Editing a minibinder against dihydroneopterin triphosphate pyrophosphatase

Our target is dihydroneopterin triphosphate pyrophosphatase from Chitinibacteraceae.

Here is its sequence: MRRPLSVHVFLVCQHEQQLQYLILHRKPRPELDLPAFHQGVSGALEHGEQFADAALREVREETGYALDEVWPTGYAHAFAIKPQWRAHYGPGPQQVEEHVFVGDVTGRGNPVLSEEHGAWQWLTLQQALSLLDYGHVRECLLQADQFLSTQRVPTA

And here is our starting binder: MKIKALFYDRGLDIPELKEAKRKGEEAYREKGLSFEELRDFTNEEFSKVAEKLGLDVTTPWNPDRGELFFFIRNENDELIYLLYVKFVVV

This is the structural model for those sequences.
């Protein structure tokens, strides 16, 4: 059973004094009624994982980056489990709780994608906001950007 | 020091959504709900209304900032109503 707990990680790279975000193009999943769409790194917690552990694992699995840490933004959200997802979550949970993280990949080169994604782009905040398909994902990115502007993630 | 929750809303004046907000305010005032208790109670109220009206609810929070959000969207992913709750020291 898929756990009703997930992470969304926005990876950033400092390039010429401007932050760029890694945006992935997720291949469609017709069996779940999911079209192709854009997002950061996202995935459910495995059994026994804490949120930060899941964030590091998902980053490694989806992009090949082996980071020592990711930073929680403090921002989380809950959204309803759609009927077509029910078989994956079972009958109990009604919502997914997703926590937003940031990871810094400055100086680590480009990602090596897993098979679930067809493409990647390094984009400024405004470019990423234009590309993201869903309002709730755009809100997650805005909160990640606000975190960076107020908490300052150290760069190498 | 005393902690107080302040409620701010905007968007379409839909009676059922206003009632969900009012129930959250009343529960907070009468029961002294914590941050998580208020989040869960009010999320349930908006979720019931959203299911009835065919709307989508997303409930963000950031406890470090004392912030709760209830975003209500229609079938076209348009934000039609927002409740923002801020916990402050008074």
């Amino acid at each position: 059973m898929r756990r009703p707990l997930s992470v969304h990680v926005f990876l950033v790279c400092q390039h010429e004094q401007q932050l760029q975000y890694l945006i992935l193009h997720r291949k469609p999943r017709p069996e779940l009624d999911l079209p192709a769409f854009h997002q950061g790194v996202s995935g459910a917690l495995e059994h026994g994982e804490q949120f930060a552990d899941a964030a590091l694992r998902e980053v490694r699995e989806e992009t090949g980056y082996a980071l020592d840490e990711v930073w929680p933004t403090g921002y989380a959200h809950a959204f309803a489990i759609k009927p077509q997802w029910r078989a994956h979550y079972g009958p109990g949970p009604q919502q997914v709780e997703e926590h937003v993280f940031v990871g810094d990949v400055t100086g680590r080169g480009n990602p090596v994608l897993s098979e679930e994604h067809g493409a990647w782009q390094w984009l400024t905040l405004q470019q990423a906001l234009s590309l993201l398909d869903y309002g709730h994902v755009r809100e997650c990115l805005l909160q990640a950007d606000q975190f960076l502007s107020t908490q300052r993630v150290p760069t190498a | 020091m005393k902690i107080k929750a302040l409620f701010y809303d905007r968007g379409l004046d839909i009676p059922e959504l206003k009632e969900a907000k009012r129930k959250g305010e009343e529960a907070y005032r009468e029961k002294g709900l914590s941050f998580e208790e208020l989040r869960d109670f009010t999320n349930e109220e908006f979720s019931k209304v959203a299911e009835k009206l065919g709307l989508d609810v997303t409930t963000p929070w950031n406890p470090d900032r004392g912030e709760l959000f209830f975003f209500i969207r229609n079938e076209n992913d348009e934000l039609i109503y927002l409740l923002y709750v801020k916990f402050v020291v008074v």

Every verdict on binding, like every structure, comes from computation rather than measurement.

We begin with binder Val57 to Leu, in the second strand, where valine only grazes target Ala78 and Phe79. Compared with the start, the predicted outcome is a gain. Leucine also brushes target Ala80 and Gln95, and binder Asn62 settles against target Tyr75, so the longer side chain may adjust how the strand sits. This design becomes the reference, our best so far and the basis for further edits.

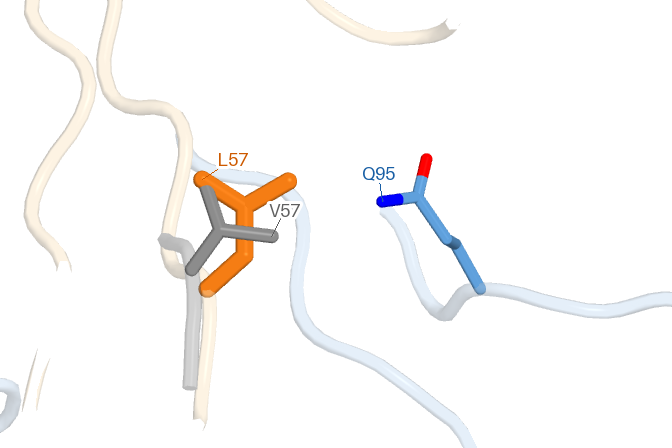
Val57 to Leu near target Gln95, with the old side chain gray, the new one orange and the target blue. Dashes in these pictures mark polar contacts in a single prediction; the description keeps to bonds found in a majority of the models.

Next is binder Leu12 to Glu, in a loop with no steady target contact. When this edit enters the reference, predicted binding improves. Glutamate makes no steady contact either, so the contacts don't explain the gain. We carry it forward with Leu57.

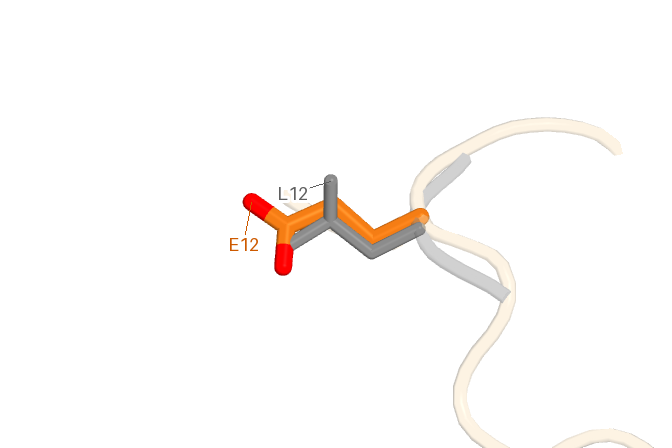
Leu12 to Glu, with no target residue nearby.

Now take Asn43 to Glu, in the binder's second helix, where asparagine hydrogen-bonds to target Gln95. Predicted affinity stands far below that of the reference. The variant cannot be placed reliably on the target; perhaps this spot tolerates the added length or negative charge poorly. We keep asparagine.

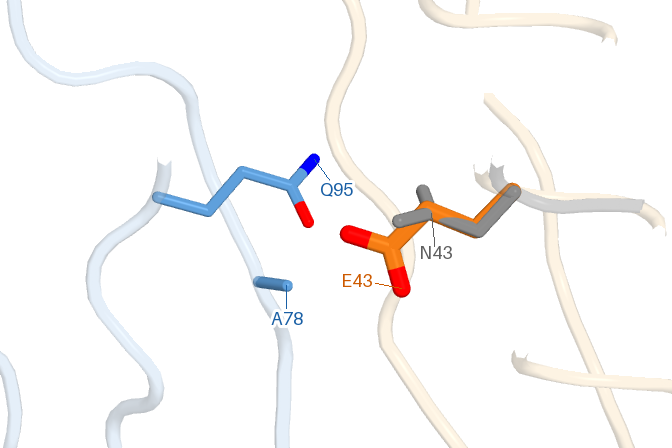
Asn43 to Glu, overlaid on the earlier pose near target Ala78 and Gln95.

Back in the binder's second strand, we try Trp61 to Tyr. Tryptophan pairs its backbone with target Ala76 and lies against Ala76, His77, Ala78 and Glu97. Following the edit, modelled binding is sharply reduced, and no dependable pose emerges. Tyrosine is aromatic too, but its single ring probably cannot cover the same patch. Tryptophan stays.

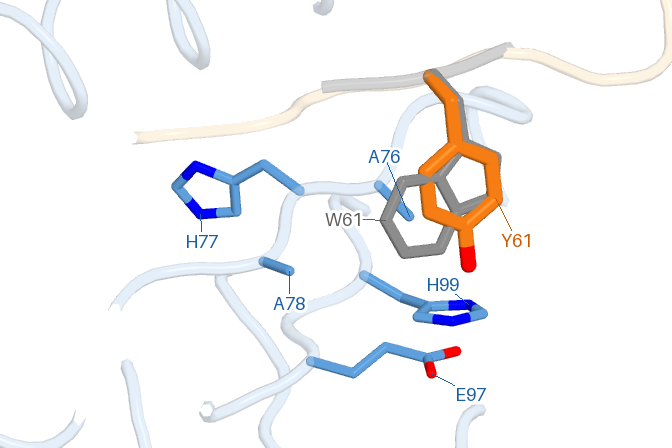
Trp61 to Tyr, overlaid on the earlier pose near target Ala76, His77, Ala78, Glu97 and His99.

Next door, binder Asn62 hydrogen-bonds to the backbone of target Thr73 and rests on Gly74 and Tyr75. We model Asn62 to Asp, and it appears to impair binding severely, leaving the pose uncertain. Aspartate has nearly the same shape, but it is charged and its side chain cannot donate a hydrogen bond. Either difference could be responsible, and we drop the edit.

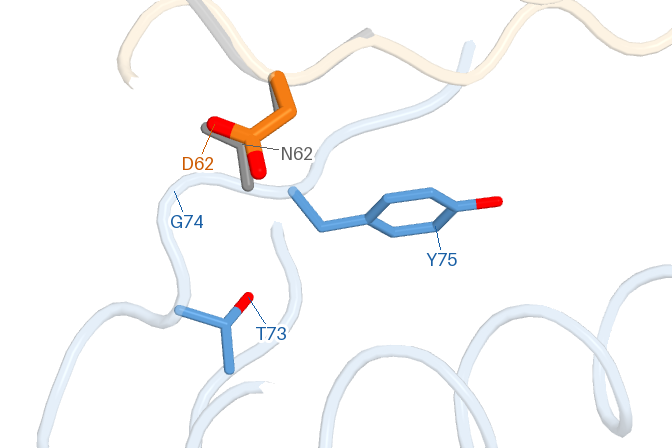
Asn62 to Asp, overlaid on the earlier pose near target Thr73, Gly74 and Tyr75.

Our next step is binder Thr59 to Tyr, at a strand position whose backbone pairs with target Ala78. Against the reference, the computed outcome is a large loss. Yet the pairing survives, and tyrosine adds packing against target Ala78 and Gln95, plus a hydrogen bond to Gln95. These contacts don't account for the loss, and they remind us that touching more is no guarantee of improvement. Threonine stays.

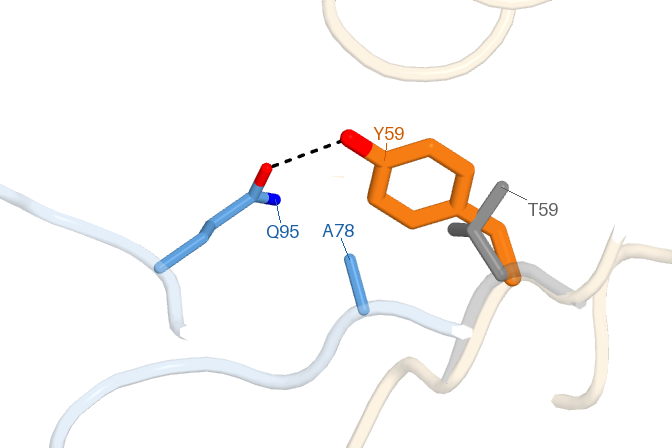
Thr59 to Tyr beside target Ala78 and Gln95.

Now consider binder Trp61 to Ile, replacing the ring that covers target Ala76 through Ala78 and Glu97. With this edit in the reference, predicted binding is greatly weakened, and we have no trustworthy pose. Isoleucine is hydrophobic and generally suits strands, but that seems insufficient without a broad, flat surface. We set it aside.

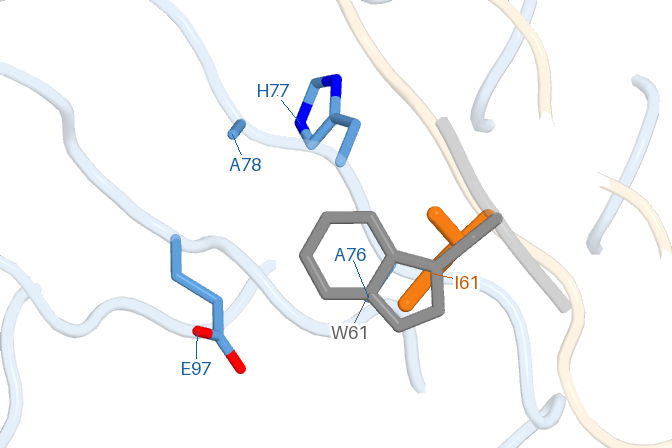
Trp61 to Ile, overlaid on the earlier pose near target Ala76, His77, Ala78 and Glu97.

Over that same patch, we try binder Trp61 to Met. Expected affinity falls far below the reference's, again without a reliable pose. Methionine is long and flexible, yet fares like tyrosine and isoleucine, suggesting that the size and shape of the double ring matter. We retain tryptophan.

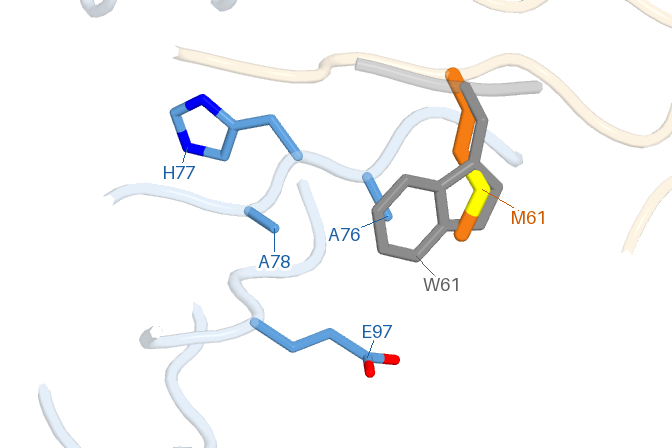
Trp61 to Met, overlaid on the earlier pose near target Ala76, His77, Ala78 and Glu97.

One position back comes binder Pro60 to Gly, where proline sits against target Tyr75 and His77. Following this edit, predicted binding is greatly enhanced. Glycine only skims target Tyr75, Ala76 and His77, but binder Thr58 now meets target His136, and binder Phe69 meets target Tyr75. Proline constrains the backbone, here between two residues that pair with the target, so removing it may let the strand and its neighbors seat better. Gly60 joins the reference.

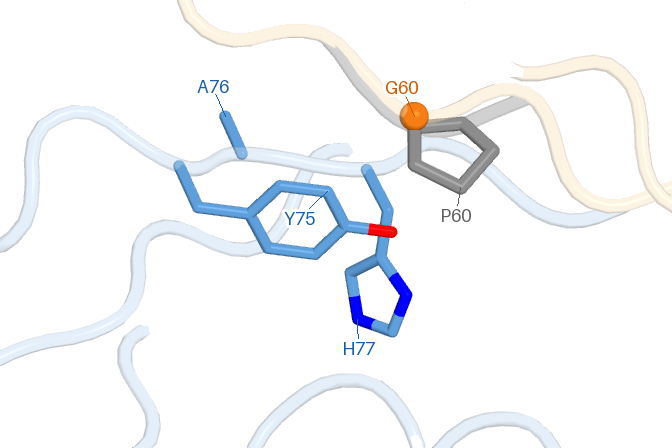
Pro60 to Gly beside target Tyr75, Ala76 and His77.

In this reference, binder Leu57 lightly touches target Ala78, Phe79 and Ala80. We model Leu57 to Ala, and it appears to leave binding about the same. Alanine grazes only Ala78, and binder Thr58 loses its contact with target His136. Despite leucine's earlier gain, its bulk seems dispensable, at least with Gly60 present. The reference keeps leucine.

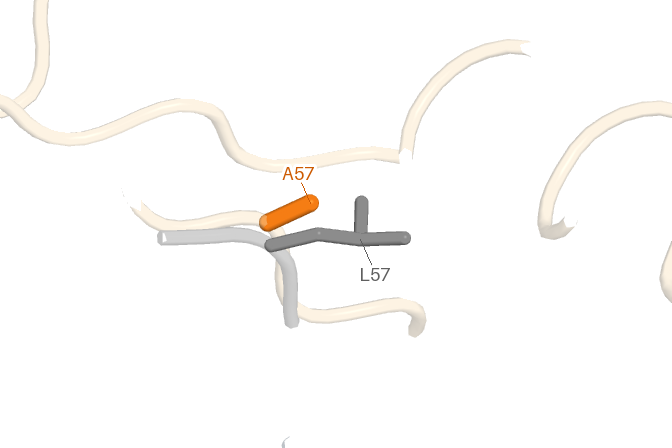
Leu57 to Ala, with no target residue close enough to show.

We move to Thr42 to Ser in the binder's second helix, where threonine has no lasting target contact. Relative to the reference, the predicted outcome is a wash. Serine also stays clear of the target, so the missing methyl group probably matters little. We keep threonine.

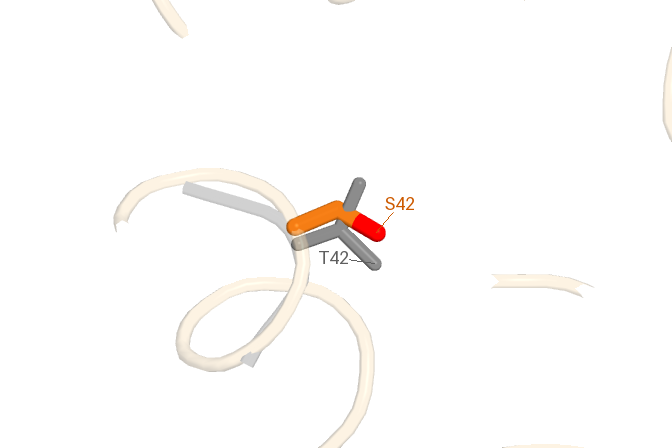
Thr42 to Ser, with no target residue nearby.

In the binder's third strand, we try Arg73 to Ala. Arginine leans on target Gly135 and His136. When the edit is introduced, computed binding is essentially unchanged. Alanine makes no steady contact, and hydrogen bonds from binder Asn43, Asn62 and Asp77 to target Gln95, Thr73 and Gly135, respectively, disappear. Meanwhile, binder Asn62 and Glu67 hydrogen-bond to target Gln143, and binder Thr58 meets target Phe79. The new contacts may offset the lost ones. Arginine stays.

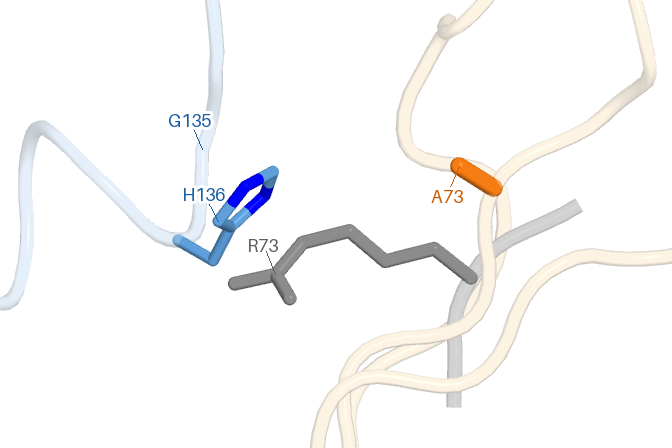
Arg73 to Ala beside target Gly135 and His136.

Next is binder Asn62 to Gln, where asparagine engages the target loop from Thr73 to Tyr75. Predicted affinity stands roughly level with the reference's. Glutamine preserves both the hydrogen bond and the packing, while binder Arg73 gains a salt bridge to target Glu139. Taken with aspartate, this suggests that a neutral amide matters more than exact length. We stay with asparagine.

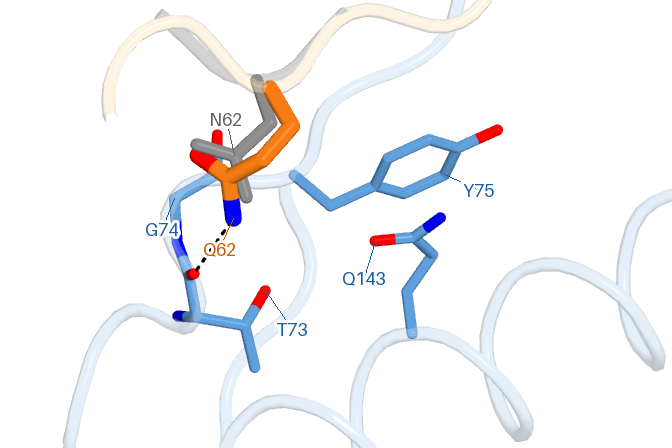
Asn62 to Gln beside target Thr73, Gly74, Tyr75 and Gln143.

Then comes Phe69 to Leu, in the binder's third strand, where the ring rests on target Tyr75. Following the edit, modelled binding is practically unaltered. Leucine only brushes target Tyr75 and Gln143, so close aromatic packing seems optional here. Phenylalanine remains.

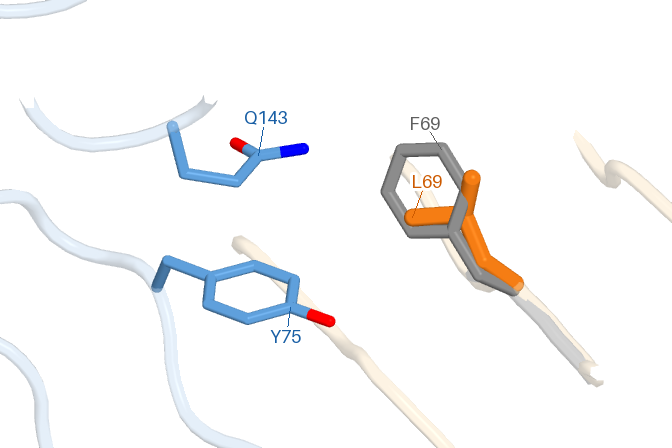
Phe69 to Leu beside target Tyr75 and Gln143.

We return to binder Asn43 and its hydrogen bond to target Gln95. We model Asn43 to Ser, and it appears to leave binding largely unaffected. Serine has no steady target contact, and binder Thr58 slips off target His136. The hydrogen bond therefore looks expendable, and glutamate's trouble more likely comes from charge or size. We leave the reference as it is.

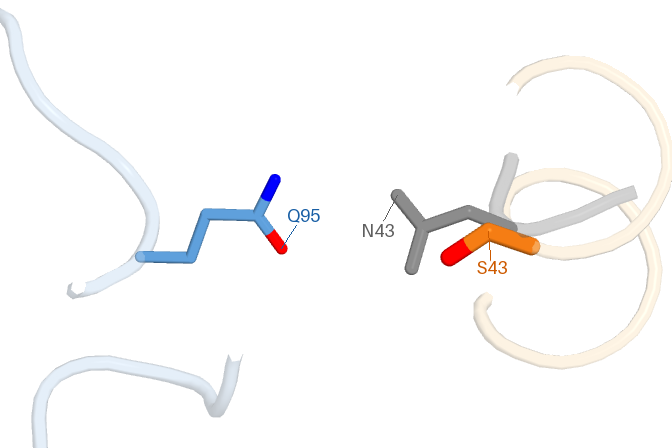
Asn43 to Ser near target Gln95.

Our best design combines Val57 to Leu, Leu12 to Glu and Pro60 to Gly. It is predicted to bind far better than the start, with a confidently modelled interface.

Here is its sequence: MKIKALFYDRGEDIPELKEAKRKGEEAYREKGLSFEELRDFTNEEFSKVAEKLGLDLTTGWNPDRGELFFFIRNENDELIYLLYVKFVVV

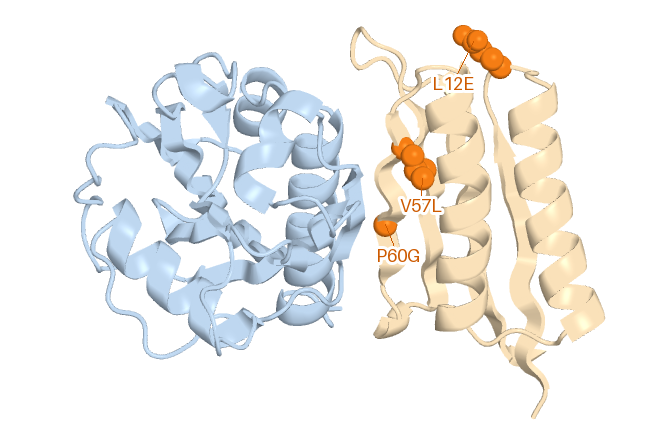
The final complex, with the target pale blue, the binder pale orange and the changed side chains as orange spheres.

So what does this target want? The predictions favor a binder strand that pairs its backbone with target Ala78 and Ala76 through positions 59 and 61. On that strand, they favor threonine over bulky tyrosine at 59, glycine over proline at 60, tryptophan's broad ring at 61, and a neutral amide at 62. Glutamate at binder position 12 helps for reasons the contacts don't reveal, and leucine improves on valine at 57, although alanine does about as well once Gly60 is present.

The predictions also tolerate serine at binder position 43, leucine at 69 and alanine at 73, each tried alone. They steer us away from acidic side chains at 43 and 62, and from trading Trp61 for a smaller aromatic or hydrophobic residue.